# Minibinder variants against a nitrobindin-like protein

A proline in a loop beside a run of β-strands marks one edge of this site on the ferric nitrobindin-like protein of Corynebacterium diphtheriae. All structures and binding effects here are computed predictions, not measurements.

Target: MPSKQVGWWTMSEHTNDEVQPTALSGNDAVNRAAEQWKESAHRNIPGLGDLPIPDDTANLREGPNLHDGLLALLPLVGVWRGTGHADTAEEGQYAFGQQITFAHDGENYLTYESRIWKLDDEGNSTDLDYRESGFWRISLKDEIEVVLTHSTGVAEIFYGEPMNERAWQIESASTMVTAQGPATLGPGKRLYGLMPNNNLGWVDERMVDGEMRPRMSAELSRVIG

Starting binder: ESPPERELIEFLKIFVKFFFPDMSDEDAERLVKKVMKETGSSAENSSSFPKFFRALMKAKRDS

Co-folded model of the target and the binder:
């Protein structure tokens, strides 16, 4: 069992390190790479401390300020964890646990990641289901764009808009499946909303045989942010 | 109904109208209240949004 060497991404702890210019000699670059490798010898993903790239944060009180263009999405920023229910053609109905991370690095986009794992009848975590990863963007006219992929071999583009200050809707513009991925799904819709208790609720509906059918829904509590 | 109950109803109506965009506000509210009663959902016991959503879709299909 690997130790908990990396809980939540902690690269922000590399404070005040000066970014080294790449004008150094080749030997200097090799030495720097060797030093970074030693720091991650426990098979952790290396930090970004020497690069001119800020770390991601899901905590609005830490790191760079959220880009002004993202203010309509601000309530989504955080780490969210909870449970949901799925009803898919391939696997039928099952309960799942989920963690969603909306983070940023101060640039004009949010990073989005979702991890889903199946739950048994007693609520115990059993198997990893799948992951999603991508970016949410928004224009000055509140036009949302989402680009994301699924670990199962799916790539999607959504367009949408905020419905109000606490709810966001998106609809698929393109869903593509790799040769070994699942069958092509029809057009999909998602809605994300902050419930009165400040939990994040979301739903996914997909076209199946000419009809939109519910596929997934979840309620998640904020863990960080 | 209490202010927190009104807030929950308005939230759930957003989801109902998202999936049933032709539904009037009055019909959406009636459906939300019906499903809240069937699932035991309230501002004090709103413990599972997925349970509400599944019951909502079943109630719409059965109507």
């Amino acid at each position: 069992m690997p130790s908990k060497q990396v809980g939540w991404w902690t690269m922000s702890e590399h404070t005040n390190d000066e970014v080294q210019p790449t004008a150094l000699s080749g030997n200097d670059a090799v030495n720097r790479a060797a030093e970074q490798w030693k720091e991650s010898a426990h098979r952790n993903i290396p930090g970004l401390g020497d690069l001119p790239i800020p770390d991601d944060t899901a905590n609005l009180r830490e790191g760079p300020n959220l880009h002004d263009g993202l203010l309509a999405l601000l309530p989504l920023v955080g780490v969210w964890r909870g449970t949901g229910h799925a009803d898919t053609a391939e696997e039928g109905q099952y309960a799942f646990g989920q963690q969603i991370t909306f983070a940023h690095d101060g640039e004009n986009y949010l990073t989005y990641e979702s991890r889903i794992w199946k739950l048994d009848d007693e609520g115990n975590s059993t198997d990893l289901d799948y992951r999603e990863s991508g970016f949410w963007r928004i224009s000055l006219k509140d036009e949302i764009e989402v680009v994301l992929t699924h670990s199962t071999g799916v790539a999607e583009i959504f367009y949408g808009e905020p419905m109000n200050e606490r709810a966001w809707q998106i609809e698929s513009a393109s869903t593509m499946v790799t040769a070994q991925g699942p069958a092509t799904l029809g057009p999909g819709k998602r809605l994300y909303g902050l419930m009165p208790n400040n939990n994040l609720g979301w739903v996914d509906e997909r076209m199946v045989d000419g009809e939109m059918r519910p596929r997934m829904s979840a309620e998640l509590s904020r863990v960080i942010g | 109904e209490s202010p927190p109950e009104r807030e929950l109803i308005e939230f759930l109506k957003i989801f109902v109208k998202f999936f049933f965009p032709d539904m009037s506000d009055e019909d959406a509210e009636r459906l939300v209240k019906k499903v809240m009663k069937e699932t035991g959902s309230s501002a004090e016991n709103s413990s599972s949004f997925p349970k509400f959503f599944r019951a909502l879709m079943k109630a719409k299909r059965d109507s």

The 63-residue binder meets the site with helices 1 and 3; residues numbered above 63 are the target's. Each mutant is built on, and compared with, the working design: the best so far.

## 1. Arginine in place of Phe15

With arginine in place of Phe15, predicted affinity drops steeply. The helix 1 phenylalanine rests on the target's Leu191 and Val203, whereas the mutant cannot be placed reliably. This nonpolar patch probably resists burying a charge.

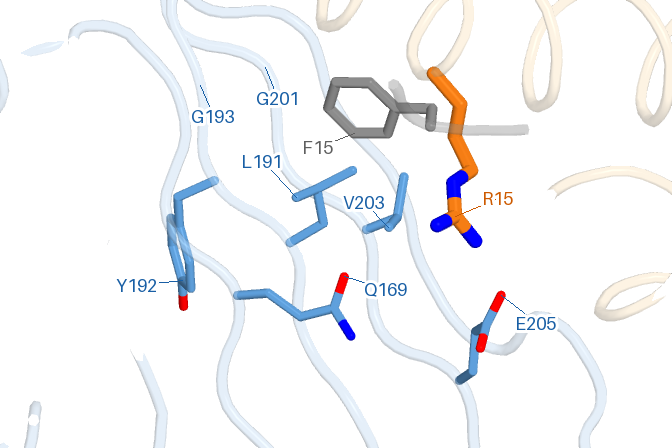
Arginine (orange) in place of Phe15 (gray), with target residues including Leu191 and Val203 in blue. Dashes in these pictures mark polar contacts in a single prediction; a bond that most other predictions lack is treated as absent in the text.

## 2. Valine in place of Ile14

Valine in place of Ile14 is modelled to perform on par with the working design. Both touch the target's Met163 from helix 1, so the extra carbon seems dispensable. Ile14 stays.

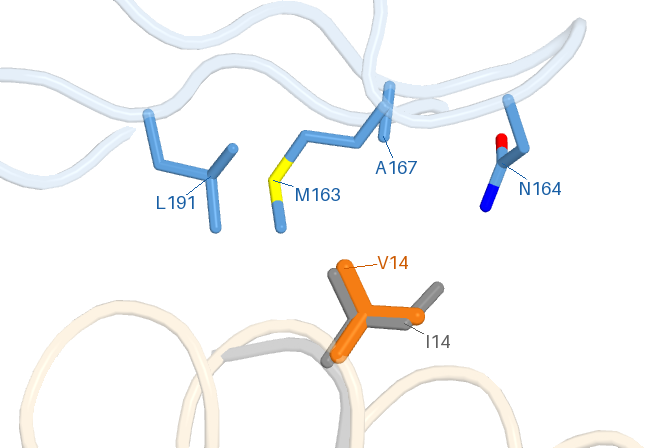
Valine in place of Ile14, near target Met163 and Ala167.

## 3. Leucine in place of Phe15, alanine in place of Ser48

Given leucine in place of Phe15 and alanine in place of Ser48, the mutant is expected to roughly equal the working design. Leucine still covers the target's Leu191 and Val203. On helix 3, alanine gives up serine's faint contact with target Glu219, and Phe49 loses its backbone hydrogen bond there, while Lys60 gains a salt bridge to target Glu205. The effects may offset each other; neither change is kept.

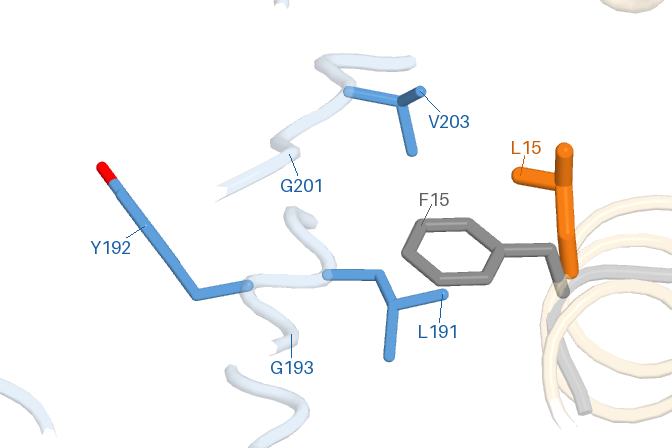
Leucine in place of Phe15, near target Leu191 and Val203.

## 4. Glutamate in place of Ile14

The mutant with glutamate in place of Ile14 is predicted to bind worse. Contact with the target's Met163 persists, so the likely cost is putting a carboxylate against a nonpolar side chain.

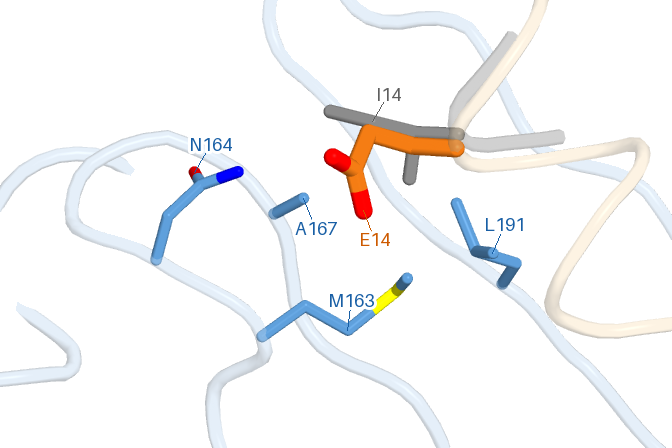
Glutamate in place of Ile14, near target Met163 and Leu191.

## 5. Phenylalanine in place of Glu7

Putting phenylalanine in place of Glu7 is expected to leave a far weaker binder. The glutamate, early in helix 1, lies against the target's loop residue Pro196. The ring may be too bulky here, but the mutant has no dependable bound model to confirm this.

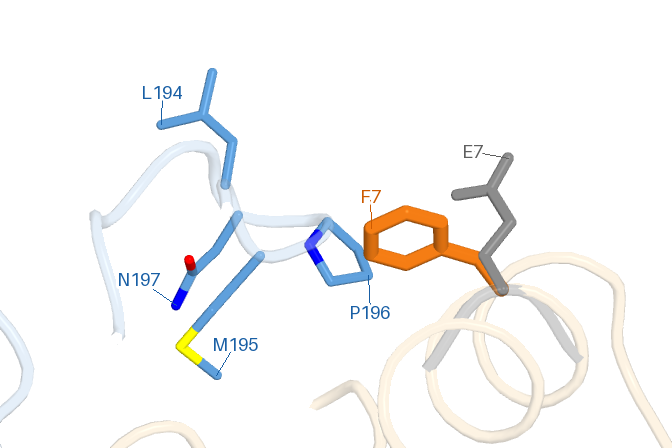
Phenylalanine in place of Glu7, overlaid on the earlier pose near target Pro196 and Asn197.

## 6. Tyrosine in place of Phe11

With tyrosine in place of Phe11, the modelled binder underperforms the working design. Both rings reach from helix 1 across the target's Gly193, Leu194, Met195 and Pro196. The hydroxyl adds a hydrogen bond to the Gly193 backbone, but the binder's Phe49 leaves Met195. The bond may not repay the disturbed packing and the hydroxyl's removal from water.

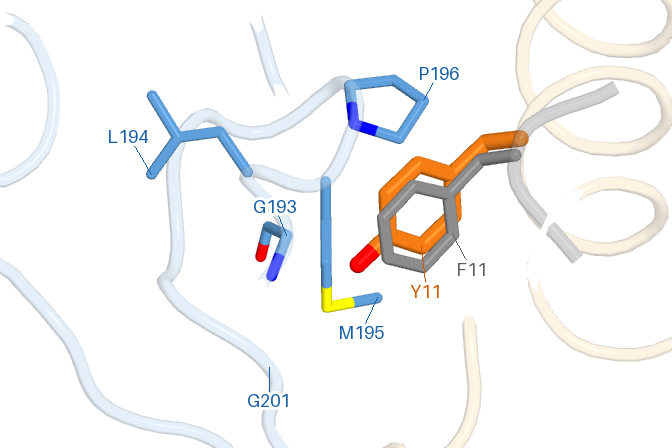
Tyrosine in place of Phe11, near target Gly193 through Pro196.

## 7. Histidine in place of Phe18, methionine in place of Arg54

With histidine in place of Phe18 and methionine in place of Arg54, computed affinity falls. Phe18, on helix 1, lies along the target's Lys189, Arg190 and Leu191, with a backbone hydrogen bond to Lys189. Histidine keeps only Leu191 of these, adding Met163 and a hydrogen bond to Gln169. On helix 3, methionine retains arginine's contact with target His85 and adds Pro214 through Met216. The binder's Leu8 also leaves Pro196. Neither change can be blamed alone.

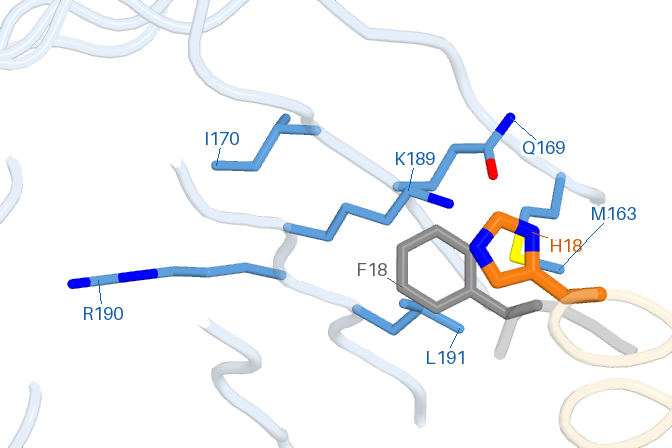
Histidine in place of Phe18, near target Gln169 and Lys189.

## 8. Valine in place of Phe18

Valine in place of Phe18 is predicted to perform about level with the working design. It trades packing against the target's Lys189 and Arg190 for Met163 and Gln169, preserving the Leu191 contact and the backbone hydrogen bond. An aromatic ring seems optional, though Phe18 stays.

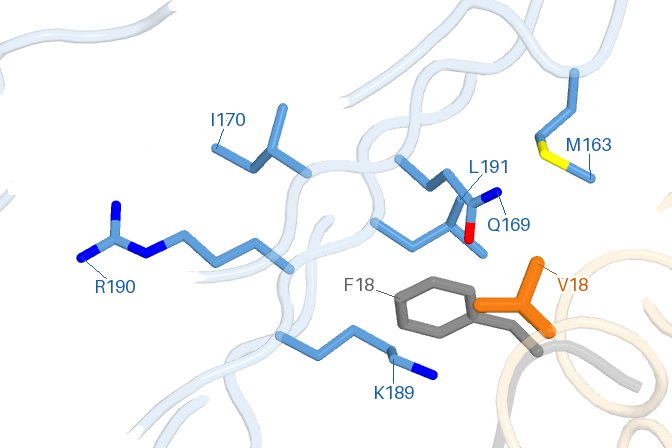
Valine in place of Phe18, near target Met163, Gln169 and Leu191.

## 9. Leucine in place of Phe18

Given leucine in place of Phe18, binding is expected to fall short of the working design. Only the contact with target Leu191 survives. Like histidine and unlike valine, leucine loses the hydrogen bond to Lys189, suggesting that this bond matters more than size.

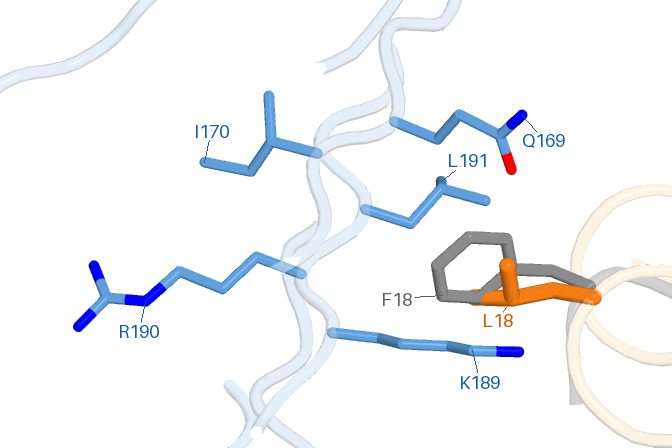
Leucine in place of Phe18, near target Lys189 and Leu191.

## 10. Leucine in place of Phe53

The mutant with leucine in place of Phe53 is predicted to bind far better. This helix 3 position switches from the target's Pro214 to Val203. On helix 1, Ile14 moves from target Met163 to Ala167 and Leu191, and Phe18 gains Glu205. The smaller side chain may let both helices settle better on the strands. This becomes the working design.

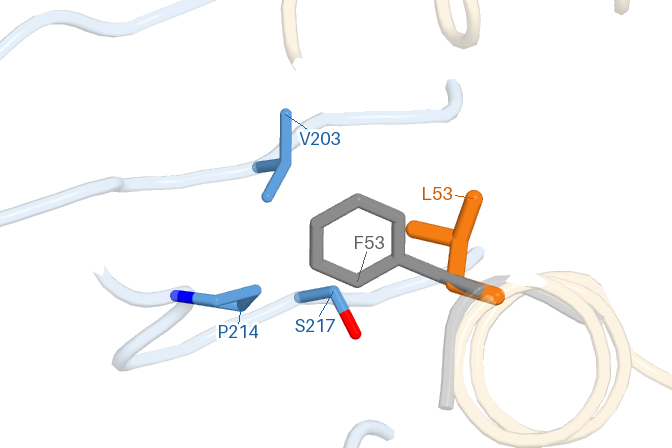
Leucine in place of Phe53, near target Val203, Pro214 and Ser217.

## 11. Leucine in place of Ile14 and Ser46

Putting leucine in place of both Ile14 and Ser46 is expected to yield a stronger binder. Ile14 sits against the target's Ala167 and Leu191; Leu14 only grazes these, Met163 and Asn164. On helix 3, Leu46 brushes target Met195, where serine has no stable partner. Such light contacts explain little, and the credit cannot be divided. Both changes carry forward.

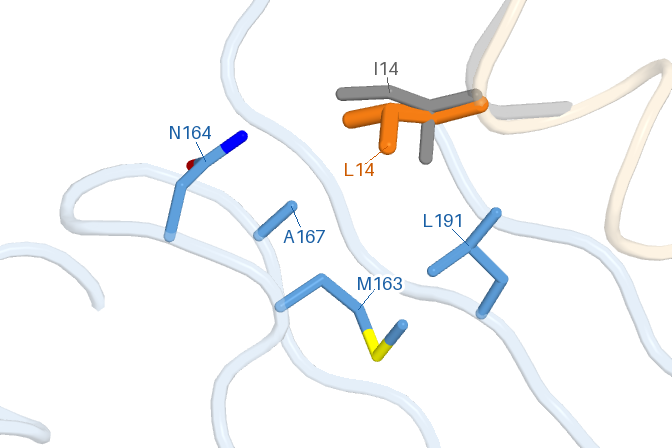
Leucine in place of Ile14, near target Ala167 and Leu191.

## 12. Alanine in place of Ser48

With alanine in place of Ser48, the binder is modelled to outbind the working design. As in mutant 3, serine's glancing contact and Phe49's hydrogen bond with target Glu219 disappear. However, Leu46, Leu53 and Met57 gain the target's Asn197, Ser217 and Met216, respectively. Alanine makes no lasting contact itself, so it may stabilize or reseat helix 3. Mutant 3's tie could reflect its second change or its different background. Ala48 is kept.

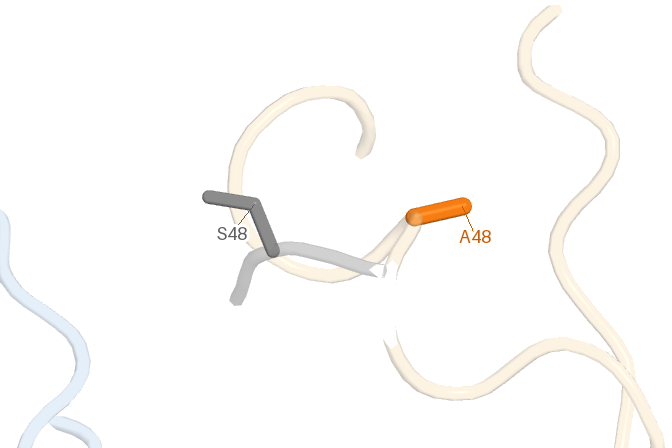
Alanine in place of Ser48, with the old binder overlaid on the new pose.

## 13. Arginine in place of Leu8

With arginine in place of Leu8, predicted affinity falls sharply. The helix 1 leucine nestles against the target's Pro196, which arginine merely skims. A flexible, charged side chain probably covers the proline ring poorly.

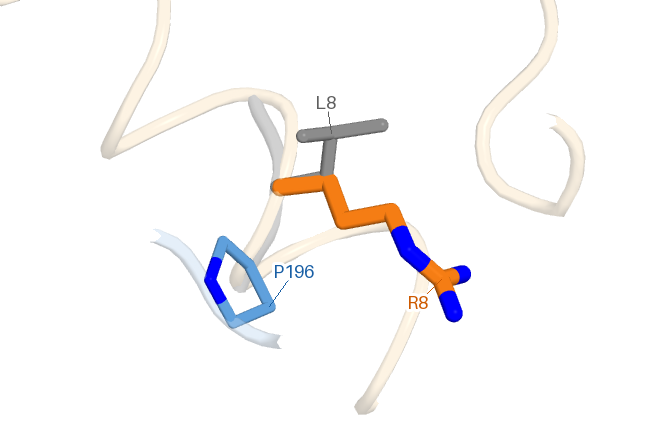
Arginine in place of Leu8, near target Pro196.

## 14. Alanine in place of Phe15

Alanine in place of Phe15 is computed to perform far worse than the working design. Its methyl group loses the target's Val203 and hardly reaches Leu191, probably leaving a hollow where the ring sits.

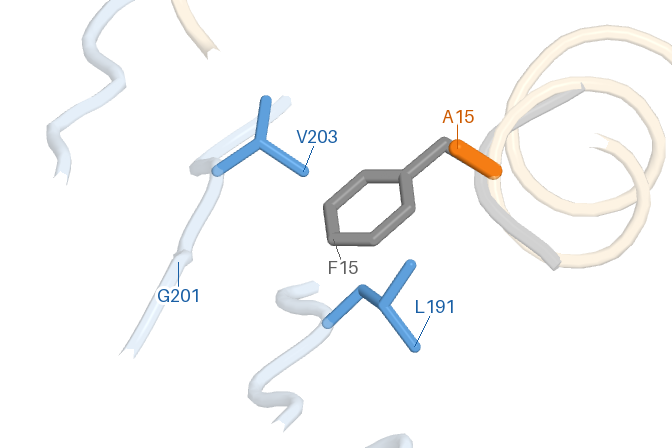
Alanine in place of Phe15, near target Leu191 and Val203.

## 15. Lysine in place of Phe19

Given lysine in place of Phe19, the mutant is expected to fall far short of the working design. The helix 1 ring contacts the target's Val203, Glu205 and Pro214. Lysine forms a salt bridge with Glu205 and a hydrogen bond to the Met212 backbone, but abandons Val203 and Pro214, and Phe49, Leu53 and Met57 also lose packing. The polar gains apparently cannot replace the nonpolar fit.

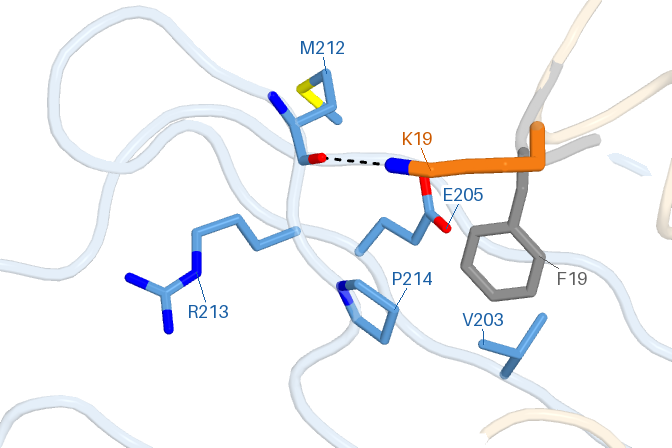
Lysine in place of Phe19, near target Glu205, Met212 and Pro214.

## What the target wants

The best design is mutant 12, predicted to bind far better than the start. It carries leucine in place of Ile14, Ser46 and Phe53, and alanine in place of Ser48.

Final binder: ESPPERELIEFLKLFVKFFFPDMSDEDAERLVKKVMKETGSSAENLSAFPKFLRALMKAKRDS

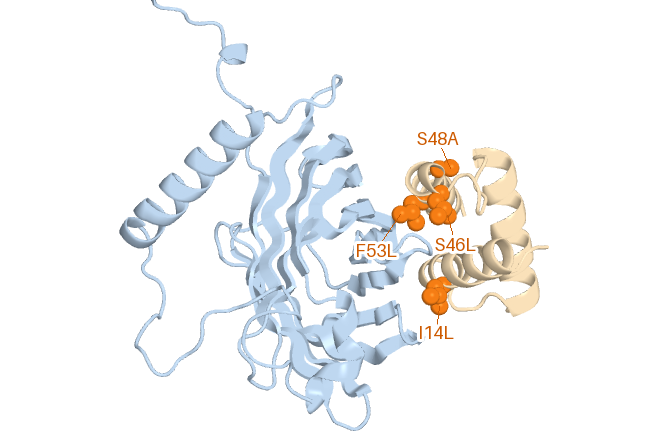
The final complex, with the target pale blue, the binder pale orange and changed side chains as orange spheres.

The predictions favor a largely nonpolar face fitted to the strands. On helix 1, Glu7, Leu8 and Phe11 meet the target's Pro196, while large hydrophobic side chains at 15 and 19 cover its Leu191, Val203 and Pro214. Position 14 suits an aliphatic residue, and 18 accepts phenylalanine or valine, both preserving the hydrogen bond to target Lys189.

On helix 3, they favor leucine at 53 and alanine at 48. Leu46, Phe49 and Met57 extend the packing, and Lys60 and Arg61 form modelled salt bridges with the target's Glu205 and Asp87, though no mutant tests these five individually.

The predictions argue against arginine at 8 or 15, glutamate at 14, lysine at 19, phenylalanine at 7, tyrosine at 11, alanine at 15 and leucine at 18. Where a new polar bond comes at the cost of nonpolar packing, they favor keeping the packing.